# An antibody Fv against ribosomal protein uS11

The surface this Fv covers on bacterial small ribosomal subunit protein uS11 spans a helix, a neighboring strand and loops bearing aromatic side chains. All structures and outcomes here come from a prediction model rather than measurement, so real binding may differ.

Target sequence: MGKKRVTTLSGIEEKTPSQVQEKKKKKISLPVARIYIKAKWNNTFATLTDENGNVYESISTGQIGFKGTKKSTPYAGSRVVEVLVERLKDYSIEKIKVFVNGFGPGRDSALKMLFSKELPIIMIEDITPVPFGGPTPPKVRRV

Starting design: VH: QVQLVQSGAEVKKPGSSVKVSCKASGGIFSDMTISWVRQAPGQGLEWMGSIDILYDQINYAQKFQGRVTITADESTSTAYMELSSLRSEDTAVYYCARTKFFSFQHWGQGTLVTVSS VL: DIQMTQSPSSVSASVGDRVTITCRASQGIGVLLNWYQQKPGKAPKLLIYATKILYSGVPSRFSGSGSGTDFTLTISSLQPEDFATYYCQQFHDLYTFGQGTKVEIK

This is the structural model for those sequences.
Amino acid sequence: MGKKRVTTLSGIEEKTPSQVQEKKKKKISLPVARIYIKAKWNNTFATLTDENGNVYESISTGQIGFKGTKKSTPYAGSRVVEVLVERLKDYSIEKIKVFVNGFGPGRDSALKMLFSKELPIIMIEDITPVPFGGPTPPKVRRV
Amino acid sequence: QVQLVQSGAEVKKPGSSVKVSCKASGGIFSDMTISWVRQAPGQGLEWMGSIDILYDQINYAQKFQGRVTITADESTSTAYMELSSLRSEDTAVYYCARTKFFSFQHWGQGTLVTVSS
Amino acid sequence: DIQMTQSPSSVSASVGDRVTITCRASQGIGVLLNWYQQKPGKAPKLLIYATKILYSGVPSRFSGSGSGTDFTLTISSLQPEDFATYYCQQFHDLYTFGQGTKVEIK
Repeated sequence: MGKKRVTTLSGIEEKTPSQVQEKKKKKISLPVARIYIKAKWNNTFATLTDENGNVYESISTGQIGFKGTKKSTPYAGSRVVEVLVERLKDYSIEKIKVFVNGFGPGRDSALKMLFSKELPIIMIEDITPVPFGGPTPPKVRRV
Repeated sequence: QVQLVQSGAEVKKPGSSVKVSCKASGGIFSDMTISWVRQAPGQGLEWMGSIDILYDQINYAQKFQGRVTITADESTSTAYMELSSLRSEDTAVYYCARTKFFSFQHWGQGTLVTVSS
Repeated sequence: DIQMTQSPSSVSASVGDRVTITCRASQGIGVLLNWYQQKPGKAPKLLIYATKILYSGVPSRFSGSGSGTDFTLTISSLQPEDFATYYCQQFHDLYTFGQGTKVEIK
């Protein structure tokens, strides 16, 4: 148990008590989860879905308080994933599939953060769209 | 589906330079990170450096800093590694590899560089 | 540079054996470690990334574990095609390979 017990004061308390577990919330069953990381040039997103595409969590750099050009930083990308992973505690997950879209500045830091969390990841796939037109020199891609 | 094809074997004198090419196909070259990894005869793998082509960002292993130059030509979808001031201990197979998700997933066939007098 | 030390340098084993290979980092790297297989005259092939995630097409007899400085690759039941040299590679700070472990037929 960390030192995050404040008031506690004590407690002592009371409760069902010190081994007192924090009351465990009833977890939502999500046996195979999908995590989508979208790394756009100006923003990074992390989204939790089931296998049918139903969205359970959606985190963006803007939603967690980054503004302007700070949304397009590696640090912002890693924070988005860190927040998503904290929310995974509300779920009972057996396996995770990861899908990565884009080459924005938050991509690699988001992935490294995700790997560091020791999740039950069974695959990672790049789903970045290929620019239309084949070998013609493409515009600089911003995802 | 990504394929990497490297230039042919080379025999070099000590003190000279070698430039190995790595032509990529089967993907969007500008979105790739290309790494160079060498392997001396009977020895292990040694990362030399990498280029992230989209951002034109290059990282070198400290051991090779100052001797290795990694470049890319988007018009030909080709990465290059040049190693200067060659010594006999630089005799090795030099691989290029496409780096994705911090791993080397697609490898060229390797280029043997022999440094001998 | 983060140095990666593998042990043993080689192991002699029979088909069906359980084989364990160890990799040690010179500093904590979390789980940021990959495993590769290399057969003579061939380029290496990715087996496992981030300690335990199997690369596509890799048989389930391969598994990885560890965290921090100590990591293990396990082949649960050695097959004839598994005789090769195995390398670990950290990605905590740039890239460093271990020196390799050769798995040979007994």

Binder residues carry H: or L: for the heavy or light chain and are numbered sequentially along each chain. Target residues have no prefix. The starting design is the current lead at the outset.

## CDR-H3 and the loops beside it

Q: In trial 1, what do H:F101P, L:Y49K and L:I53L do together?

A: The design ranks far worse. In the current lead, H:F101 rests against V100, L111 and I124 through D126, L:Y49 hydrogen-bonds to the I124 backbone, and L:I53 meets F115 and I121. The variant cannot be placed reliably, and no single edit can be blamed.

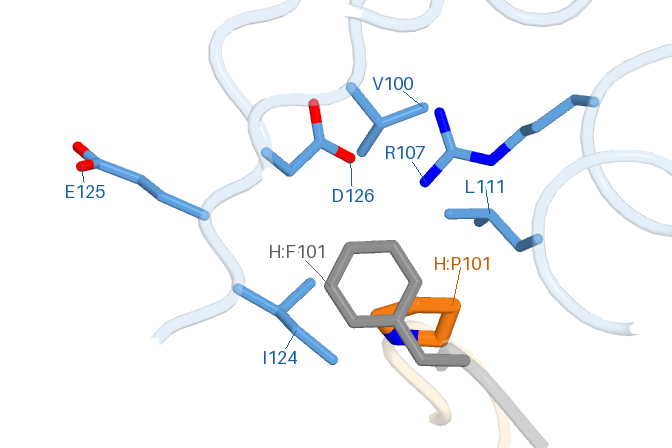
H:F101P beside V100, R107, L111 and I124 through D126, with the old side chain gray, the new one orange and target residues blue. Here and below, any dashes link polar atoms that lie close in one sampled model; the text counts only contacts that most of the models share.

Q: How does H:F102K fare in trial 2?

A: It is predicted to bind far more weakly. The original ring lies against D108, K112 and F115 on the helix, whereas the lysine variant finds no dependable position. Losing the ring while bringing a positive charge near K112 is a plausible cause.

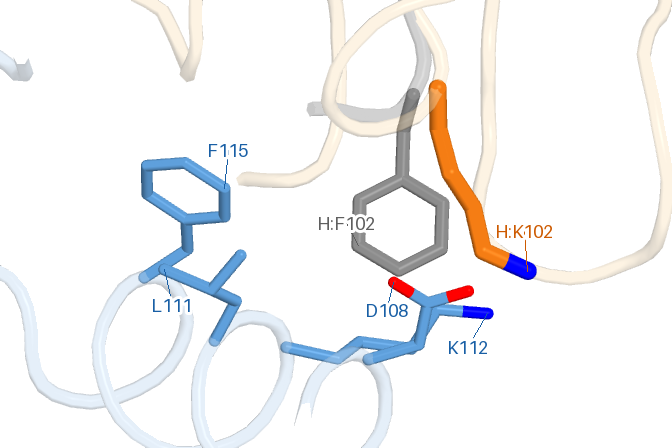
H:F102K, overlaid on the earlier pose, with D108, L111, K112 and F115.

Q: What follows from H:L54V, H:F102N and L:K52I in trial 3?

A: The combination greatly underperforms in silico. It shortens a side chain touching F103, removes the ring from the helix and replaces a lysine that grazes E118 and L119. The variant's placement is too uncertain to reveal new contacts.

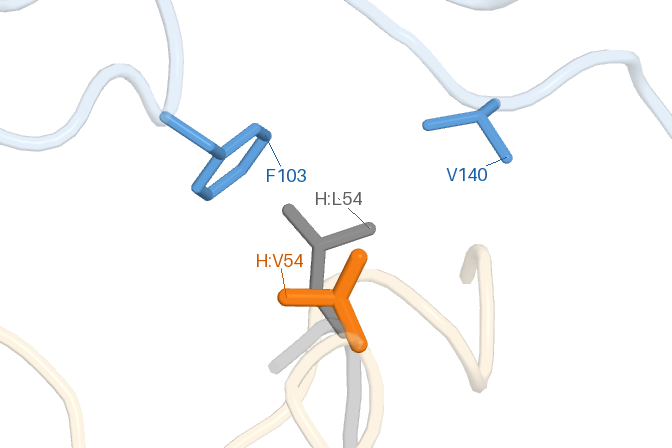
H:L54V, overlaid on the earlier pose, with F103 and V140.

## The CDR1 loops

Q: What is the effect of H:I28T in trial 4?

A: The ranking hardly moves, and the edit is not kept. Isoleucine leans on V130, while threonine only brushes P131, suggesting that this hydrophobic contact contributes little.

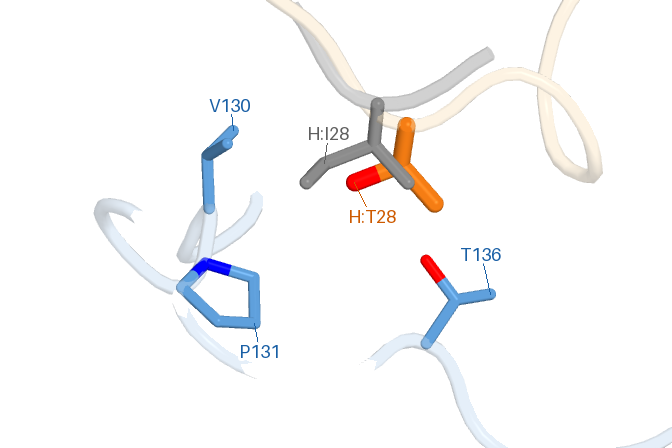
H:I28T near V130, P131 and T136.

Q: And L:V31L in trial 5?

A: It ranks about level, so the current lead stays. Leucine touches E118 as valine does, while the hydrogen bond from L:S67 to E118 disappears.

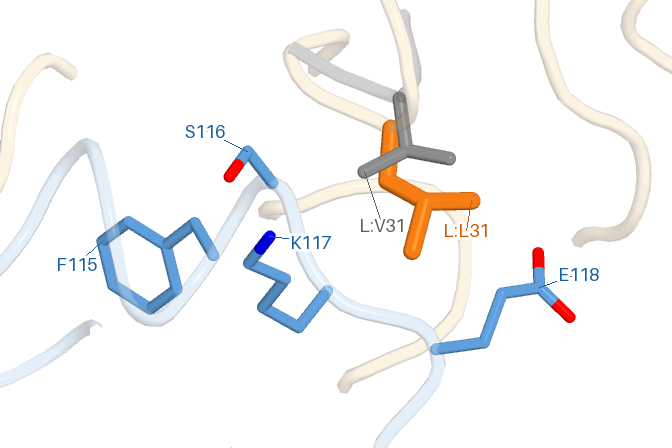
L:V31L beside F115, S116, K117 and E118.

## The binder's aromatic contacts

Q: Trial 6 combines H:Y55V, H:F102L and L:L32P. What happens?

A: The edits are predicted to destabilize the complex. H:V55 touches W41 and P105 but lacks tyrosine's hydrogen bond to the F103 backbone. H:L102 keeps D108 and K112 but misses F115, and L:P32 meets S116 instead of K112. L:I53 gains I124, while the L:F91 backbone loses its bond to K112. Several losses may add up.

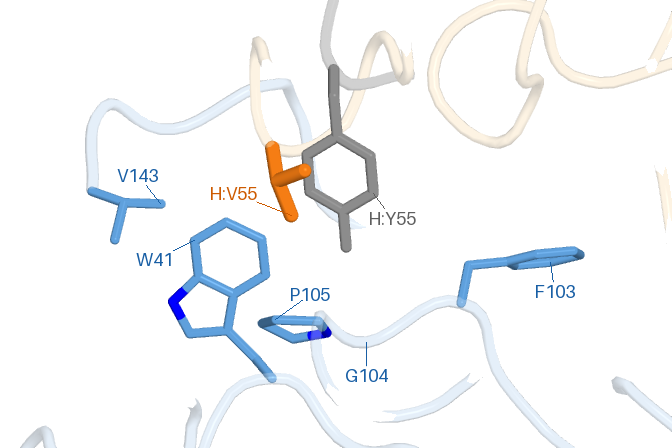
H:Y55V with W41, F103, G104, P105 and V143.

Q: Where do H:L54I, H:Y55S and L:F91Y leave trial 7?

A: It ranks much worse. H:I54 only skims F103, and H:S55 gives up both W41 and the F103 backbone. The salt bridge from H:K100 to D126 and the bond from L:S67 to E118 also go. Since L:Y91 preserves the old contacts with K112 and F115, the CDR-H2 edits seem the likelier cause.

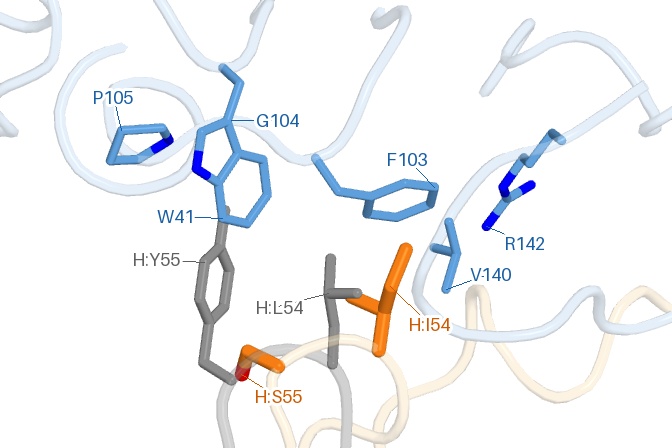
H:L54I and H:Y55S near W41, F103, G104, P105, V140 and R142.

Q: What comes of H:Y55F, H:K100Q and H:F102D in trial 8?

A: Predicted binding is far weaker, with no trustworthy arrangement of the complex. The edits remove tyrosine's hydroxyl near the F103 backbone, neutralize the partner of D126 and put an acid where a ring meets D108. Any of these could contribute.

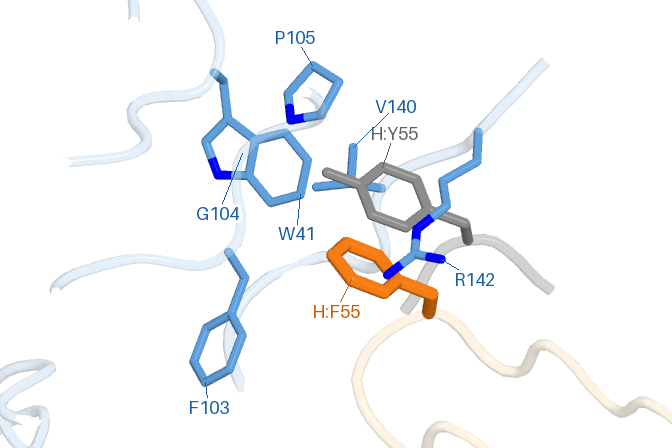
H:Y55F with W41, F103, G104, P105, V140 and R142.

Q: How do H:K100P, L:Y49F and L:F91R perform in trial 9?

A: They underperform in silico by a wide margin. The original residues engage D126, I124, K112 and F115, but the model cannot settle where their replacements sit. Proline may distort CDR-H3, and arginine may be repelled by K112.

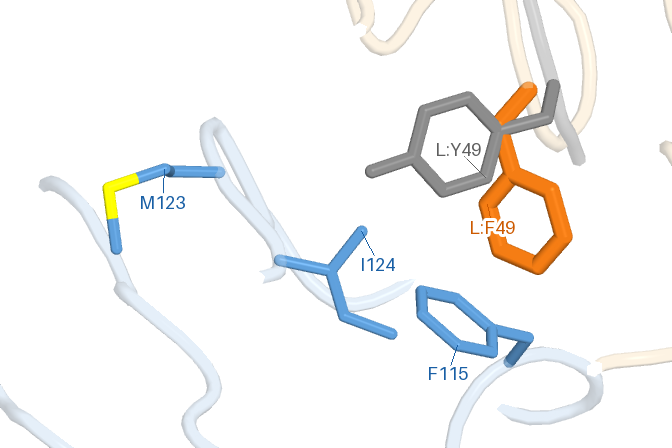
L:Y49F beside F115, M123 and I124.

Q: What does H:Y55W do in trial 10?

A: Predicted binding is essentially unchanged, and tyrosine stays. Tryptophan retains W41 and the bond to the F103 backbone while adding G104 and P105. Either ring can donate a hydrogen bond, which may explain the tie.

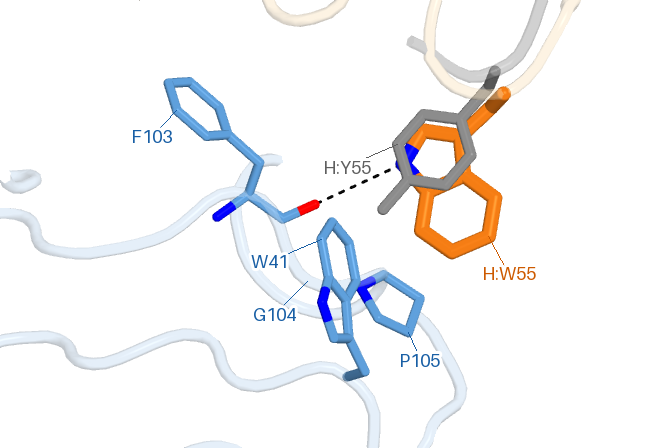
H:Y55W with W41, F103, G104 and P105.

## Around F103

Q: Trial 11 brings H:D31R, H:D56G and L:G30K. How does it compare?

A: It outperforms the starting design in silico and becomes the current lead, carrying all three edits forward. H:R31 keeps the F103 contact and adds a hydrogen bond to the P129 backbone, a role that suits its long donor side chain. L:K30 newly grazes S116, and neither H:D56 nor H:G56 engages the target consistently. The gain comes despite losing the salt bridge from H:K100 to D126, and cannot be assigned to one edit.

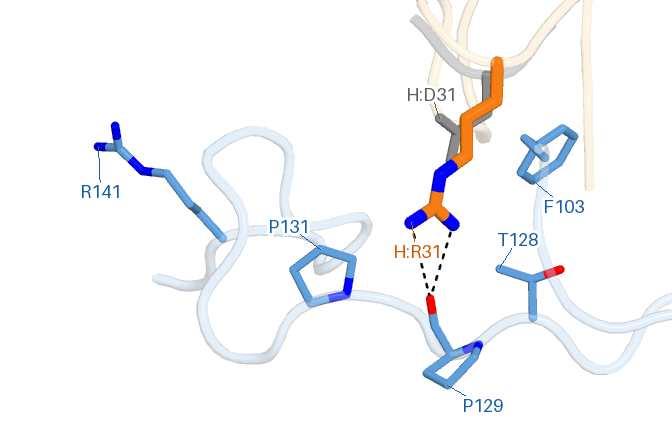
H:D31R among F103, T128, P129, P131 and R141.

Q: What is the result of H:L54D in trial 12?

A: The variant is predicted to bind more weakly. Leucine in the current lead nestles against W41 and F103, but aspartate scarcely reaches F103. The binder shifts, separating H:R31 from P129 and H:Y55 from W41, although the D126 salt bridge returns. A small charged group probably suits this aromatic patch poorly.

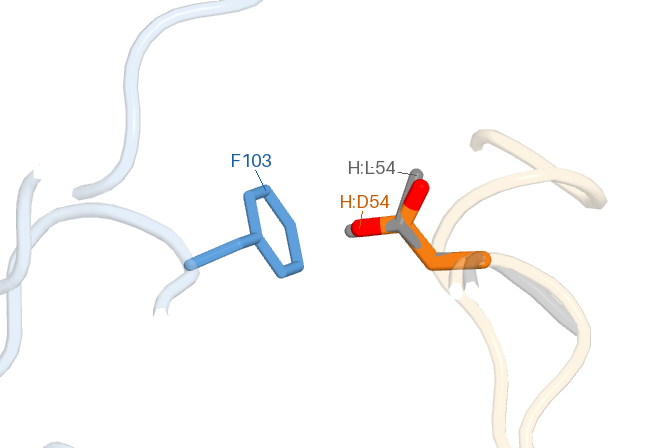
H:L54D beside F103, with the old binder overlaid on the new pose.

Q: What about H:L54I, H:Y55V and H:F102V in trial 13?

A: Together they are predicted to destabilize the complex greatly. H:I54 keeps W41 and F103, but H:V55 loses its hold on both. H:V102 retains only D108, giving up L111, K112 and F115. The valines seem too short to replace the rings, and regaining the D126 salt bridge does not compensate.

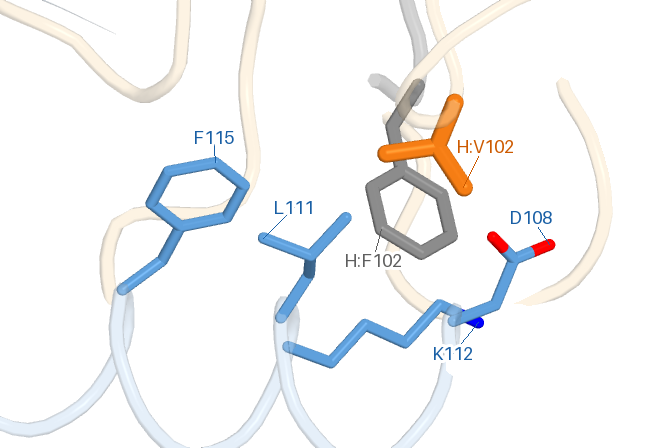
H:F102V with D108, L111, K112 and F115.

## The helix and the interface rim

Q: Trial 14 makes the edit L:V31L on the current lead. What happens?

A: The design is predicted to bind more tightly and becomes the current lead. Leucine reaches K117 as well as E118. L:K52 forms a salt bridge with E118, L:K30 settles against S116 and H:F101 gains F115, while L:S67 again loses its bond. The same edit is neutral in trial 5, so its value appears to depend on the trial 11 edits, perhaps the adjacent L:K30.

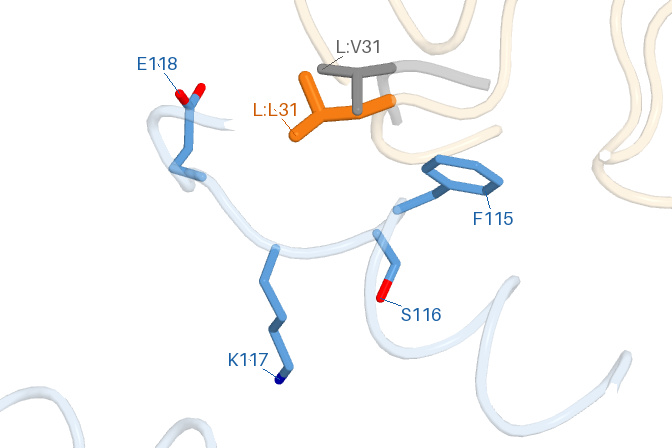
L:V31L with F115, S116, K117 and E118.

Q: How does H:Q57T fare in trial 15?

A: It ranks about the same and is not adopted. Neither side chain makes lasting contact with the target from this CDR-H2 position.

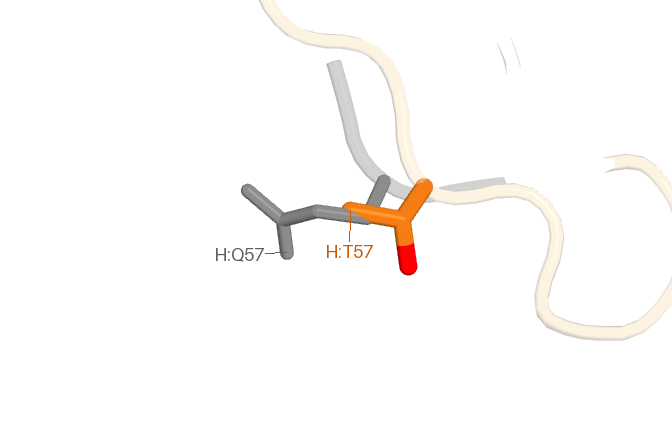
H:Q57T, with no target residue near enough to draw.

Q: What do H:F101D, L:A50G and L:H92K do in trial 16?

A: The variant performs comparably in silico, so the current lead stands. H:D101 keeps L111 and trades F115, I124 and D126 for a salt bridge with R107, though it lies near the like-charged D108. L:G50 and L:I53 loosen or lose contact with F115, and L:K92 preserves the backbone bond to K112. The D126 salt bridge returns as the E118 one goes. Gains and losses may cancel.

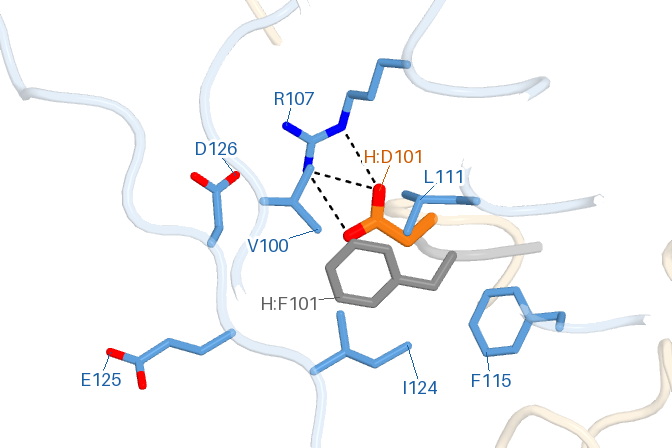
H:F101D among V100, R107, L111, F115 and I124 through D126.

## The whole interface

The best design comes from trial 14. It carries H:D31R, H:D56G, L:G30K and L:V31L, ranks far better than the start and has a confidently predicted interface.

Final design: VH: QVQLVQSGAEVKKPGSSVKVSCKASGGIFSRMTISWVRQAPGQGLEWMGSIDILYGQINYAQKFQGRVTITADESTSTAYMELSSLRSEDTAVYYCARTKFFSFQHWGQGTLVTVSS VL: DIQMTQSPSSVSASVGDRVTITCRASQGIKLLLNWYQQKPGKAPKLLIYATKILYSGVPSRFSGSGSGTDFTLTISSLQPEDFATYYCQQFHDLYTFGQGTKVEIK

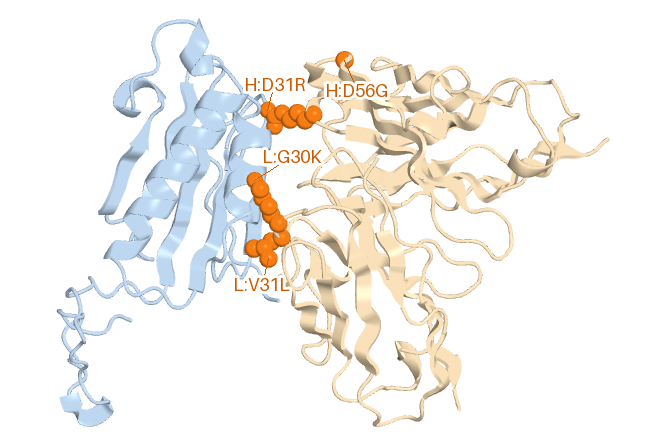
The final complex, with the target pale blue, the binder pale orange and side chains that differ from the start as orange spheres.

On the helix, the predictions favor an aromatic H:F102 against K112 and F115, supported by L:L32, L:Y49, L:I53 and L:F91. Every variant replacing H:F102 ranks lower, although only lysine is tested alone. At W41 and F103, they favor a hydrophobic H:L54 beside a hydrogen-bonding ring, either H:Y55 or H:W55.

At the edges, they favor long side chains in combination: H:R31 toward P129, and L:K30 with L:L31 along S116 through E118. H:I28 and H:Q57 tolerate threonine, H:F101 can give way to aspartate in at least one combination, and the D126 salt bridge appears dispensable. The predictions argue against a charge like aspartate in place of H:L54 and against small or charged replacements for H:F102. With less certainty, because those edits come in groups, they also disfavor shrinking H:Y55 and putting proline in the contacting loops.